Tuning an antibody Fv against small, acid-soluble spore protein I

The target is small, acid-soluble spore protein I from Paenibacillaceae, possibly a single domain of it: MNTIDLRQAIITRVKDKSNEELTDIIQDSIGSDERALPGLGVLFEMIWQDSSASDQSRMVNSLHQHLHTDSGAPESGLGHS

The starting Fv is: VH: QVQLQQSGGGLVQPGGSMKIFCAASGFPRKQNPMDWVRQSPEKGLEWVAEIFDLLGELETYYAESVKGRFTITRDDSKSRMSLQMNSLRAEDTGIYYCSGYRYGNSYWGQGTTVTVSS VL: DIQLTQTPLSLPVSLGDQASISCRSSQSLDPYDGGSSLHWYLQKPGQSPKLLIYKFTNRASGVPDRFSGSGSGTDFTLKISSVEAEDLGVYFCSQSQDGITFGGGTKLEIK

Here is the predicted structure of the unmutated complex.
Amino acid sequence: MNTIDLRQAIITRVKDKSNEELTDIIQDSIGSDERALPGLGVLFEMIWQDSSASDQSRMVNSLHQHLHTDSGAPESGLGHS
Amino acid sequence: QVQLQQSGGGLVQPGGSMKIFCAASGFPRKQNPMDWVRQSPEKGLEWVAEIFDLLGELETYYAESVKGRFTITRDDSKSRMSLQMNSLRAEDTGIYYCSGYRYGNSYWGQGTTVTVSS
Amino acid sequence: DIQLTQTPLSLPVSLGDQASISCRSSQSLDPYDGGSSLHWYLQKPGQSPKLLIYKFTNRASGVPDRFSGSGSGTDFTLKISSVEAEDLGVYFCSQSQDGITFGGGTKLEIK
Repeated sequence: MNTIDLRQAIITRVKDKSNEELTDIIQDSIGSDERALPGLGVLFEMIWQDSSASDQSRMVNSLHQHLHTDSGAPESGLGHS
Repeated sequence: QVQLQQSGGGLVQPGGSMKIFCAASGFPRKQNPMDWVRQSPEKGLEWVAEIFDLLGELETYYAESVKGRFTITRDDSKSRMSLQMNSLRAEDTGIYYCSGYRYGNSYWGQGTTVTVSS
Repeated sequence: DIQLTQTPLSLPVSLGDQASISCRSSQSLDPYDGGSSLHWYLQKPGQSPKLLIYKFTNRASGVPDRFSGSGSGTDFTLKISSVEAEDLGVYFCSQSQDGITFGGGTKLEIK
């Protein structure tokens, strides 16, 4: 991936995806390879920019709570049981 | 049981073609990325190719020694990865492993032997 | 291409000994570069390789704490604090910073 065009490359890849497809993209990227992390960052940036102050506070609270558990890494439980 | 089950392989003459397969079963999510690694007495372990779904776009990568001759593909509906090998050479002989990575976990198939010999 | 040189090629031990295996890279490996950089595998006879250590120091799932990885720059070490019979086999280091390459292997075997 060319870092000069990262935001545009990610927007182009996901622009026409359904909510179900976007969910799959995010879930398939979690825990896979660090090459996906910059792109996940772009997705988070877009979500953040379109979120209310209340939703932003909820996201930060969730992050803070995650950082203060003993997990530290996404569980494969993002998949099915 | 989670596992990568390989199939295909065997004897082929130089210049010939062969396709080998790697099927994933028992995984809660698809393995991403997935790789082919081969092993021979002469060169040891040698990475061959990788397929990676990077945020909804399939990307493929090849070692220089196989670029233009090998093609890696993946059929997510069957949880199966394939390696099409064309213009085979004696130095392509070896045991081919597929492998998958997930944070903190690595999975390898059992290996399939490809022998390129007259 | 990043070349990995392992030493020794063969490491005879008695059960219970500490073992130390070296991997040297032709270029510095940076833990903050995109993608995982240096890993260790064990291959037992007749089996496929199995991941032991990923990203320099992290033990893979199910790997006993007698295995540890260390090092930085171009010099890396896998240590086994007390060798057990199940640890015998060939150990490989691998880098994933620029393409993927493997070391030549170190055979851990009984004296």

Residues are numbered sequentially along each chain, not by an antibody scheme. All structures and binding outcomes here come from computed interfaces, and none has been tested experimentally.

The site spans helices and a loop at target residues 30 to 33. VH Arg29 and Lys30 form salt bridges with target Asp28, while VH Arg102 and Tyr103 hydrogen-bond to the backbone in and beside the loop. VH Phe52, Leu54 and Leu55 rest against the target. Further salt bridges join VH Glu50 to target Arg35, VH Glu59 to target Arg13, and VL Lys55 to target Glu34. Each variant is compared with the current lead, initially this Fv.

Variant 1. Changing VH arginine 29 to asparagine and VH leucine 55 to tryptophan is predicted to impair binding. In the lead, Arg29 engages target Gln27 and Asp28, and Leu55 lies against target Ile25 and Gly39. The variant has no reliable pose, so lost charge and added bulk are only possible explanations. The lead stays.

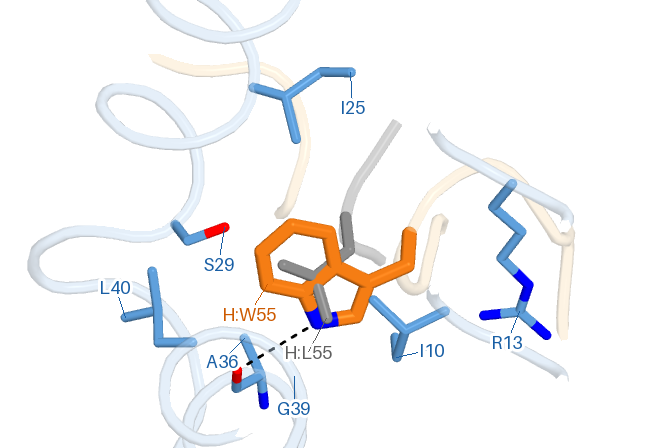
VH leucine 55 to tryptophan near target Ile25 and Gly39, with the old side chain gray, the new one orange and target residues blue. The close-ups each come from a single predicted structure, whose polar contacts are dashed; a bond that most other predictions lack is treated as absent in the text.

Variant 2. VH arginine 102 to histidine, with VL aspartate 33 to glutamate, leaves predicted binding about the same. Arg102 hydrogen-bonds to the backbone of target Gln27 and Ile30, whereas histidine only grazes Ile30 and Gly31 in a shifted pose. Neither VL residue makes steady contact. Those hydrogen bonds appear dispensable here, but the lead is unchanged.

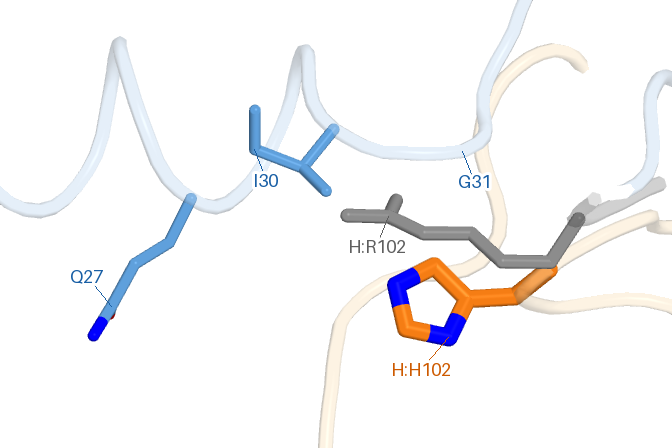
VH arginine 102 to histidine near target Gln27, Ile30 and Gly31, with the old binder overlaid on the new pose.

Variant 3. VH asparagine 32 to serine and VH leucine 55 to isoleucine are together predicted to improve binding. Where asparagine hardly meets the target, serine makes a backbone hydrogen bond with target Ser32. Ile55 leaves target Ile25 and nestles against Ile10, Ala36, Gly39 and Leu40, a nonpolar patch that may suit its earlier branching. VH Arg29 also gains a salt bridge with target Asp24, and VH Asp53 no longer crowds the like-charged target Asp28. Both substitutions enter the lead.

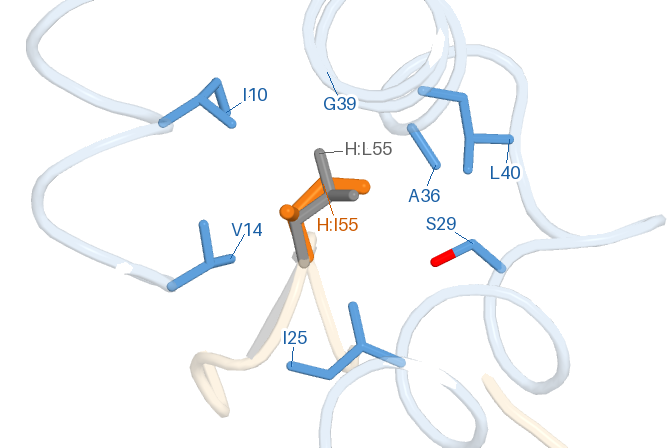
VH leucine 55 to isoleucine among target Ile10, Ile25, Ala36, Gly39 and Leu40.

Variant 4. With VH arginine 29 to tyrosine and VH tyrosine 103 to aspartate, the Fv is predicted to bind more weakly. Neither new residue holds a steady contact. Position 29 gives up target Asp24, Gln27 and Asp28, and position 103 gives up target Ile30 and Gly31. Removing a positive charge and adding a negative one plausibly suits this acidic stretch poorly. The pair is dropped.

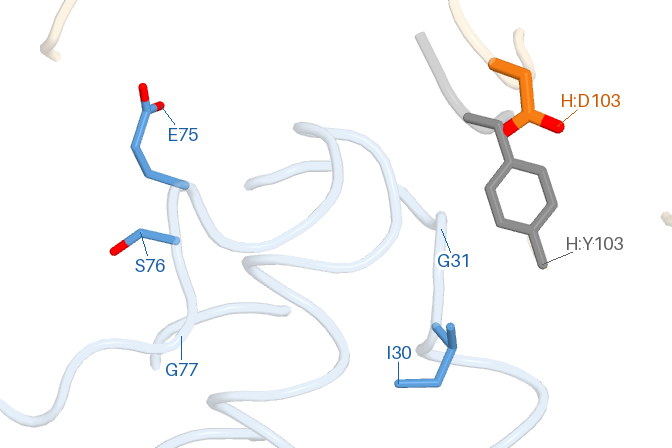
VH tyrosine 103 to aspartate near target Ile30 and Gly31.

Variant 5. VH proline 28 to asparagine plus VH isoleucine 55 to lysine is computed to be strongly unfavorable. Pro28 has no steady target contact to lose, but lysine would bring a charge into the nonpolar patch that Ile55 occupies. That explanation is tentative, because the complex cannot be modelled with confidence. The lead stands.

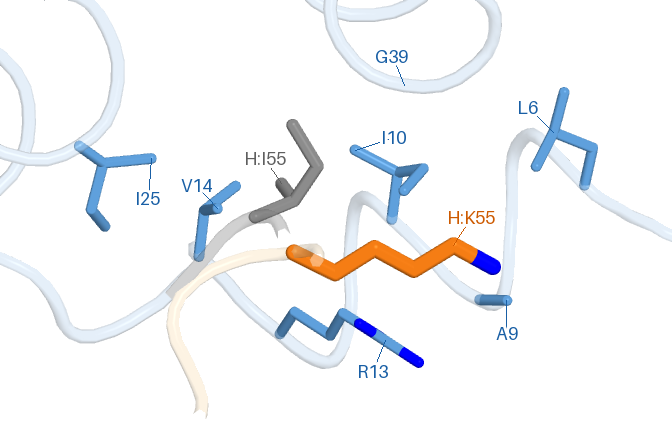
VH isoleucine 55 to lysine near target Ile10, Arg13 and Gly39, with the variant overlaid on the earlier pose.

Variant 6. VH proline 28 to tyrosine and VH isoleucine 55 to tyrosine are predicted to impair binding severely. Again no dependable pose emerges. An aromatic ring may be too large for the space by target Gly39 and Leu40, although losing proline could also disturb CDR-H1. Neither substitution is kept.

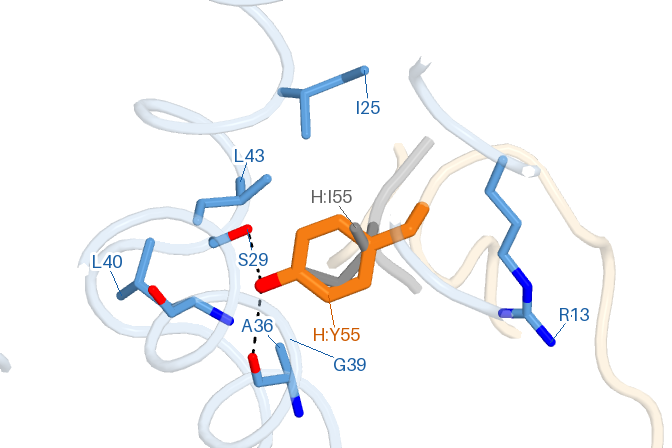
VH isoleucine 55 to tyrosine near target Ala36, Gly39 and Leu40.

Variant 7. Combining VH leucine 54 to isoleucine with VH glutamate 59 to arginine is computed to be unfavorable. Ile54 retains the backbone hydrogen bond to target Arg13 but loses leucine's packing against target Arg35 and Ala36. At position 59, a salt bridge with Arg13 gives way to neighboring positive charges. Either change could account for the result, and the lead remains.

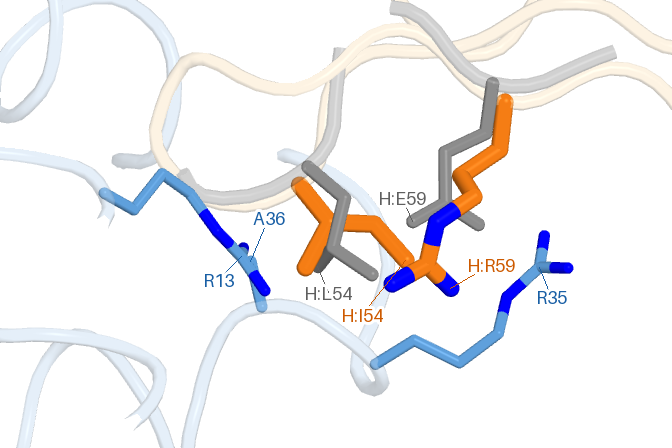
VH leucine 54 to isoleucine and glutamate 59 to arginine beside target Arg13, Arg35 and Ala36.

Variant 8. A variant carrying VH isoleucine 55 to leucine and VH tyrosine 103 to asparagine is predicted to bind much more weakly. The replaced residues touch the nonpolar patch and the target loop, respectively. With the new pose uncertain, contacts cannot show which substitution is responsible. Both are set aside.

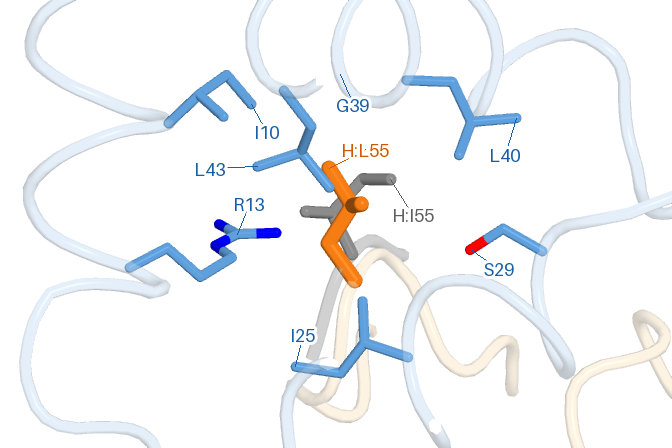
VH isoleucine 55 to leucine near target Ile10, Ile25, Gly39 and Leu40.

Variant 9. VH arginine 29 to threonine, with VH tyrosine 103 to histidine, is predicted to impair binding. Threonine loses arginine's salt bridges, and histidine merely brushes target Gly31, without tyrosine's backbone hydrogen bond. The pose shifts, and VH Ser32 and Arg102 lose hydrogen bonds too, suggesting that these contacts support one another. The lead is retained.

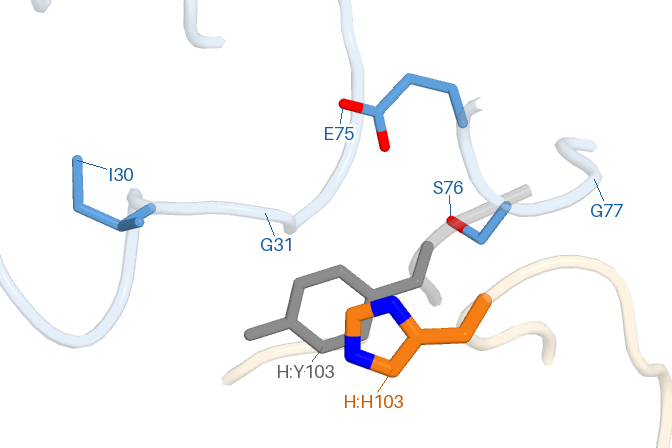
VH tyrosine 103 to histidine beside target Ile30 and Gly31.

Variant 10. VH phenylalanine 52 to glutamine and VH glutamate 59 to glutamine are computed to be highly unfavorable as a pair. They remove a ring that lies against target Asp33 and Arg35 and a charge that pairs with target Arg13. Neutral amides probably replace these poorly, though there is no trustworthy pose to inspect. Neither is adopted.

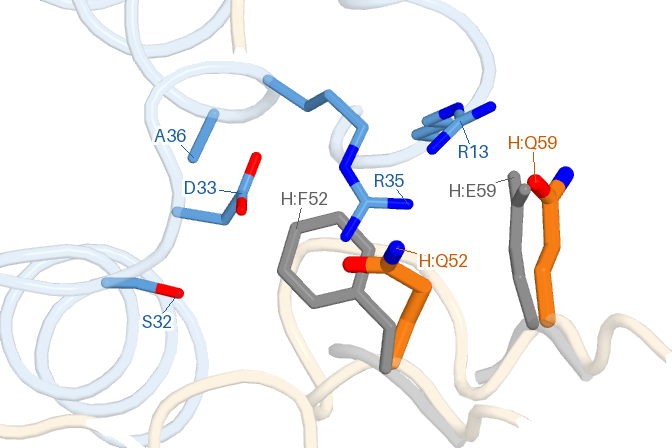
VH phenylalanine 52 and glutamate 59, each to glutamine, near target Arg13, Asp33 and Arg35, with the variant overlaid on the earlier pose.

Variant 11. With VH leucine 54 to tyrosine and VL glycine 34 to isoleucine, the Fv is predicted to bind more tightly. Tyr54 preserves leucine's contacts, extends its packing to target Ile10, Arg13 and Gly39, and hydrogen-bonds to the Gly39 backbone. VL Ile34 rests on target Glu34, Arg35 and Pro38, where glycine has no steady contact. VH Ile55 also reaches target Leu43. Both larger side chains seem to fill unused space, and this variant becomes the current lead.

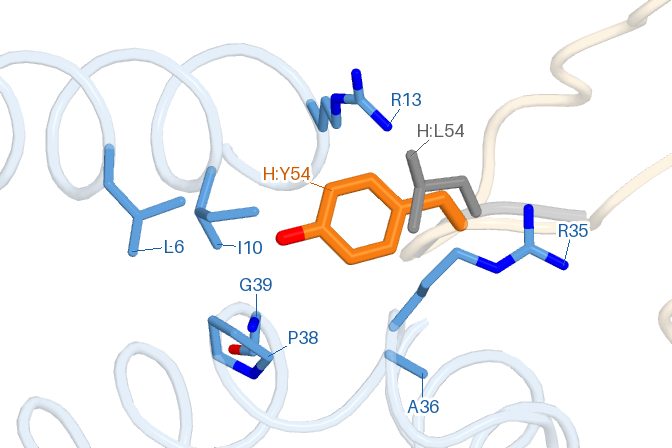
VH leucine 54 to tyrosine among target Ile10, Arg13, Arg35, Ala36 and Gly39.

Variant 12. VH tyrosine 103 to asparagine, alongside VL glycine 35 to alanine, is computed to be roughly neutral. Asn103 loses tyrosine's packing but keeps the backbone hydrogen bond with target Gly31, so the ring appears optional. VL position 35 stays at the fringe of the interface, while VL Ile34 loses contact with target Arg35. The lead does not change.

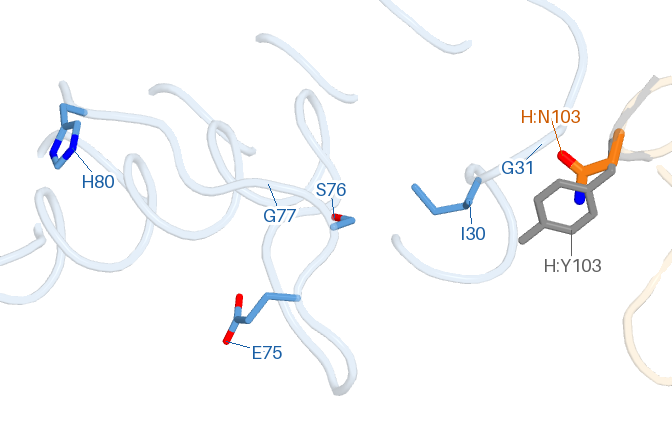
VH tyrosine 103 to asparagine near target Ile30 and Gly31.

Variant 13. VH tyrosine 54 to methionine and VH isoleucine 55 to leucine are predicted to impair binding sharply. Methionine keeps the backbone bond to target Arg13, but loses target Ile10 and Gly39, including the hydrogen bond there. In a shifted pose, Leu55 trades target Ile10 and Leu40 for Ile25 and Ala36. Hydrophobicity alone seems insufficient without the matching shape. The variant is discarded.

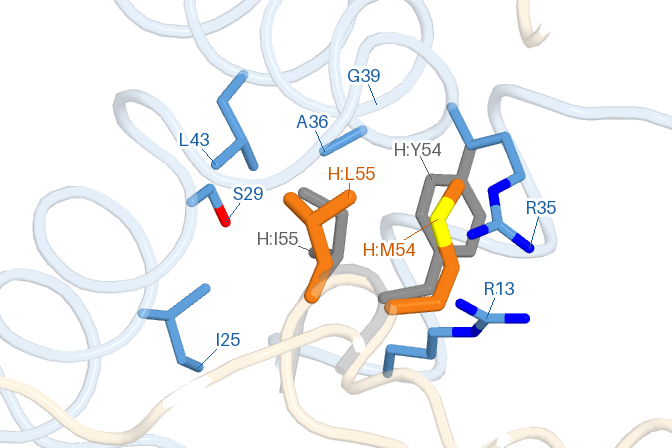
VH tyrosine 54 to methionine and isoleucine 55 to leucine near target Arg13, Ile25, Ala36 and Gly39.

Variant 14. VH glutamine 31 to leucine together with VH tyrosine 103 to asparagine is predicted to improve binding. Neither residue at position 31 touches the target steadily, and Asn103 again keeps just the backbone bond to target Gly31. VH Lys30 gains packing against target Asp28. The contacts explain little, although comparison with variant 12 suggests that Leu31 might help indirectly. Both substitutions join the lead.

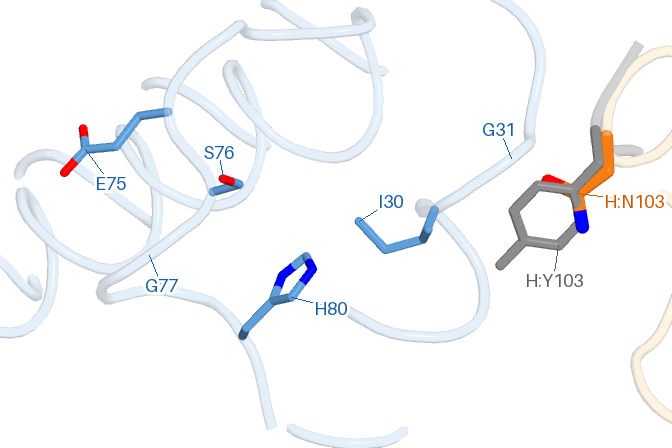
VH tyrosine 103 to asparagine beside target Ile30 and Gly31.

Variant 15. After VH serine 32 to proline and VH isoleucine 55 to leucine, the Fv is predicted to bind far more weakly. Proline, which has no backbone NH, loses the hydrogen bond with target Ser32. Leu55 exchanges target Leu40 and Leu43 for Ile25, and VH Phe52, Tyr54 and Tyr101 each lose some packing. New salt bridges to target Asp24 and Arg13 apparently cannot compensate. The lead holds.

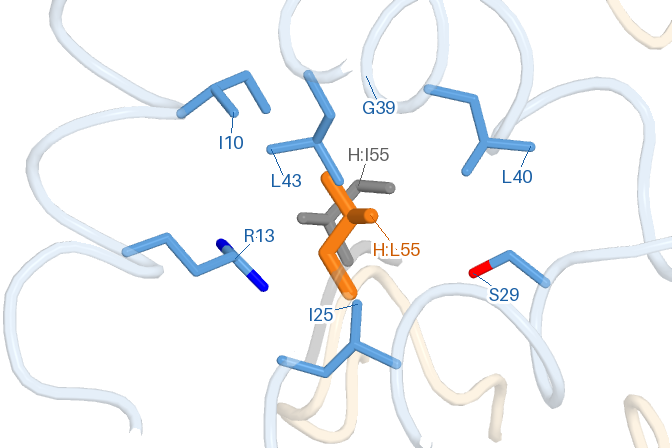
VH isoleucine 55 to leucine among target Ile10, Ile25, Gly39, Leu40 and Leu43.

Variant 16. VH glutamate 50 to tyrosine, paired with VL glycine 35 to aspartate, is computed to be unfavorable. Glutamate's salt bridge with target Arg35 becomes a hydrogen bond, and VL Asp35 only skims that arginine, so it probably cannot supply the missing charge pair. VH Tyr54 also loses packing against target Arg13 and Arg35. The pair is not carried forward.

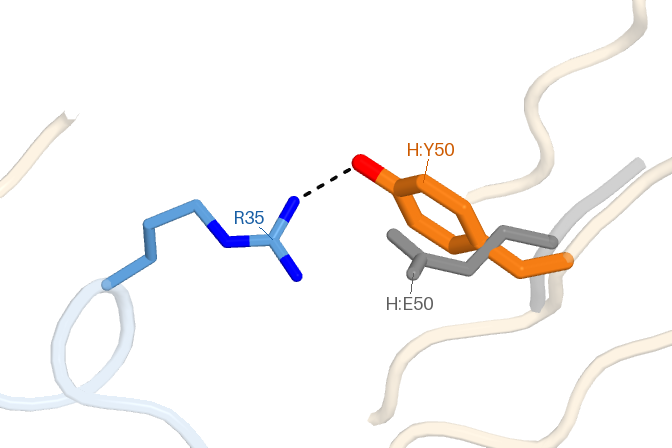
VH glutamate 50 to tyrosine beside target Arg35.

The best design overall is variant 14, which has a confidently modelled interface and is predicted to bind much more tightly than the starting Fv. It carries VH Leu31, Ser32, Tyr54, Ile55 and Asn103, and VL Ile34.

Its sequence is: VH: QVQLQQSGGGLVQPGGSMKIFCAASGFPRKLSPMDWVRQSPEKGLEWVAEIFDYIGELETYYAESVKGRFTITRDDSKSRMSLQMNSLRAEDTGIYYCSGYRNGNSYWGQGTTVTVSS VL: DIQLTQTPLSLPVSLGDQASISCRSSQSLDPYDIGSSLHWYLQKPGQSPKLLIYKFTNRASGVPDRFSGSGSGTDFTLKISSVEAEDLGVYFCSQSQDGITFGGGTKLEIK

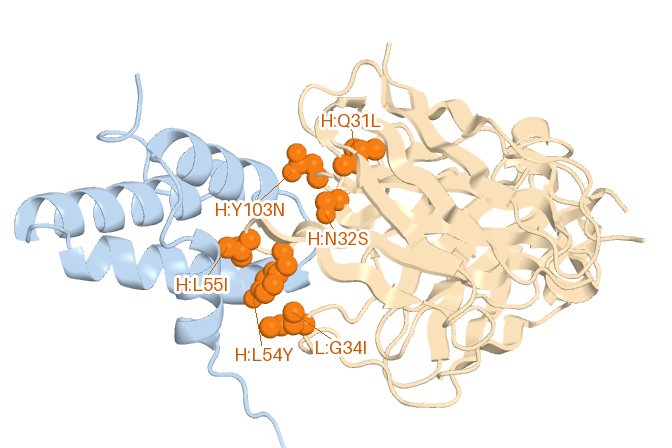
The whole final complex, with the target pale blue, the binder pale orange and side chains that differ from the start as orange spheres.

Because substitutions come in pairs, preferences at single positions are inferences. The predictions favor a close nonpolar fit around target Ile10, Gly39, Leu40 and Leu43. That means isoleucine at VH 55 and, at VH 54, a tyrosine that both packs and hydrogen-bonds. Every return to leucine at VH 55 accompanies a large predicted loss, as do lysine and tyrosine there. Phenylalanine at VH 52 and isoleucine at VL 34 extend the packing around target Arg35.

Around this core, the predictions favor complementary charges: glutamates at VH 50 and 59 for target Arg35 and Arg13, with VH Arg29 and Lys30 near target Asp28. VL Lys55 pairs with target Glu34, though it and VH Lys30 are never varied. Along the target loop, backbone hydrogen bonds from VH Ser32 and VH 103 appear to matter more than a ring at 103. The changes to avoid are bulk or charge at VH 55, proline at VH 32, and removal or reversal of the charges facing target Arg13, Asp28 and Arg35.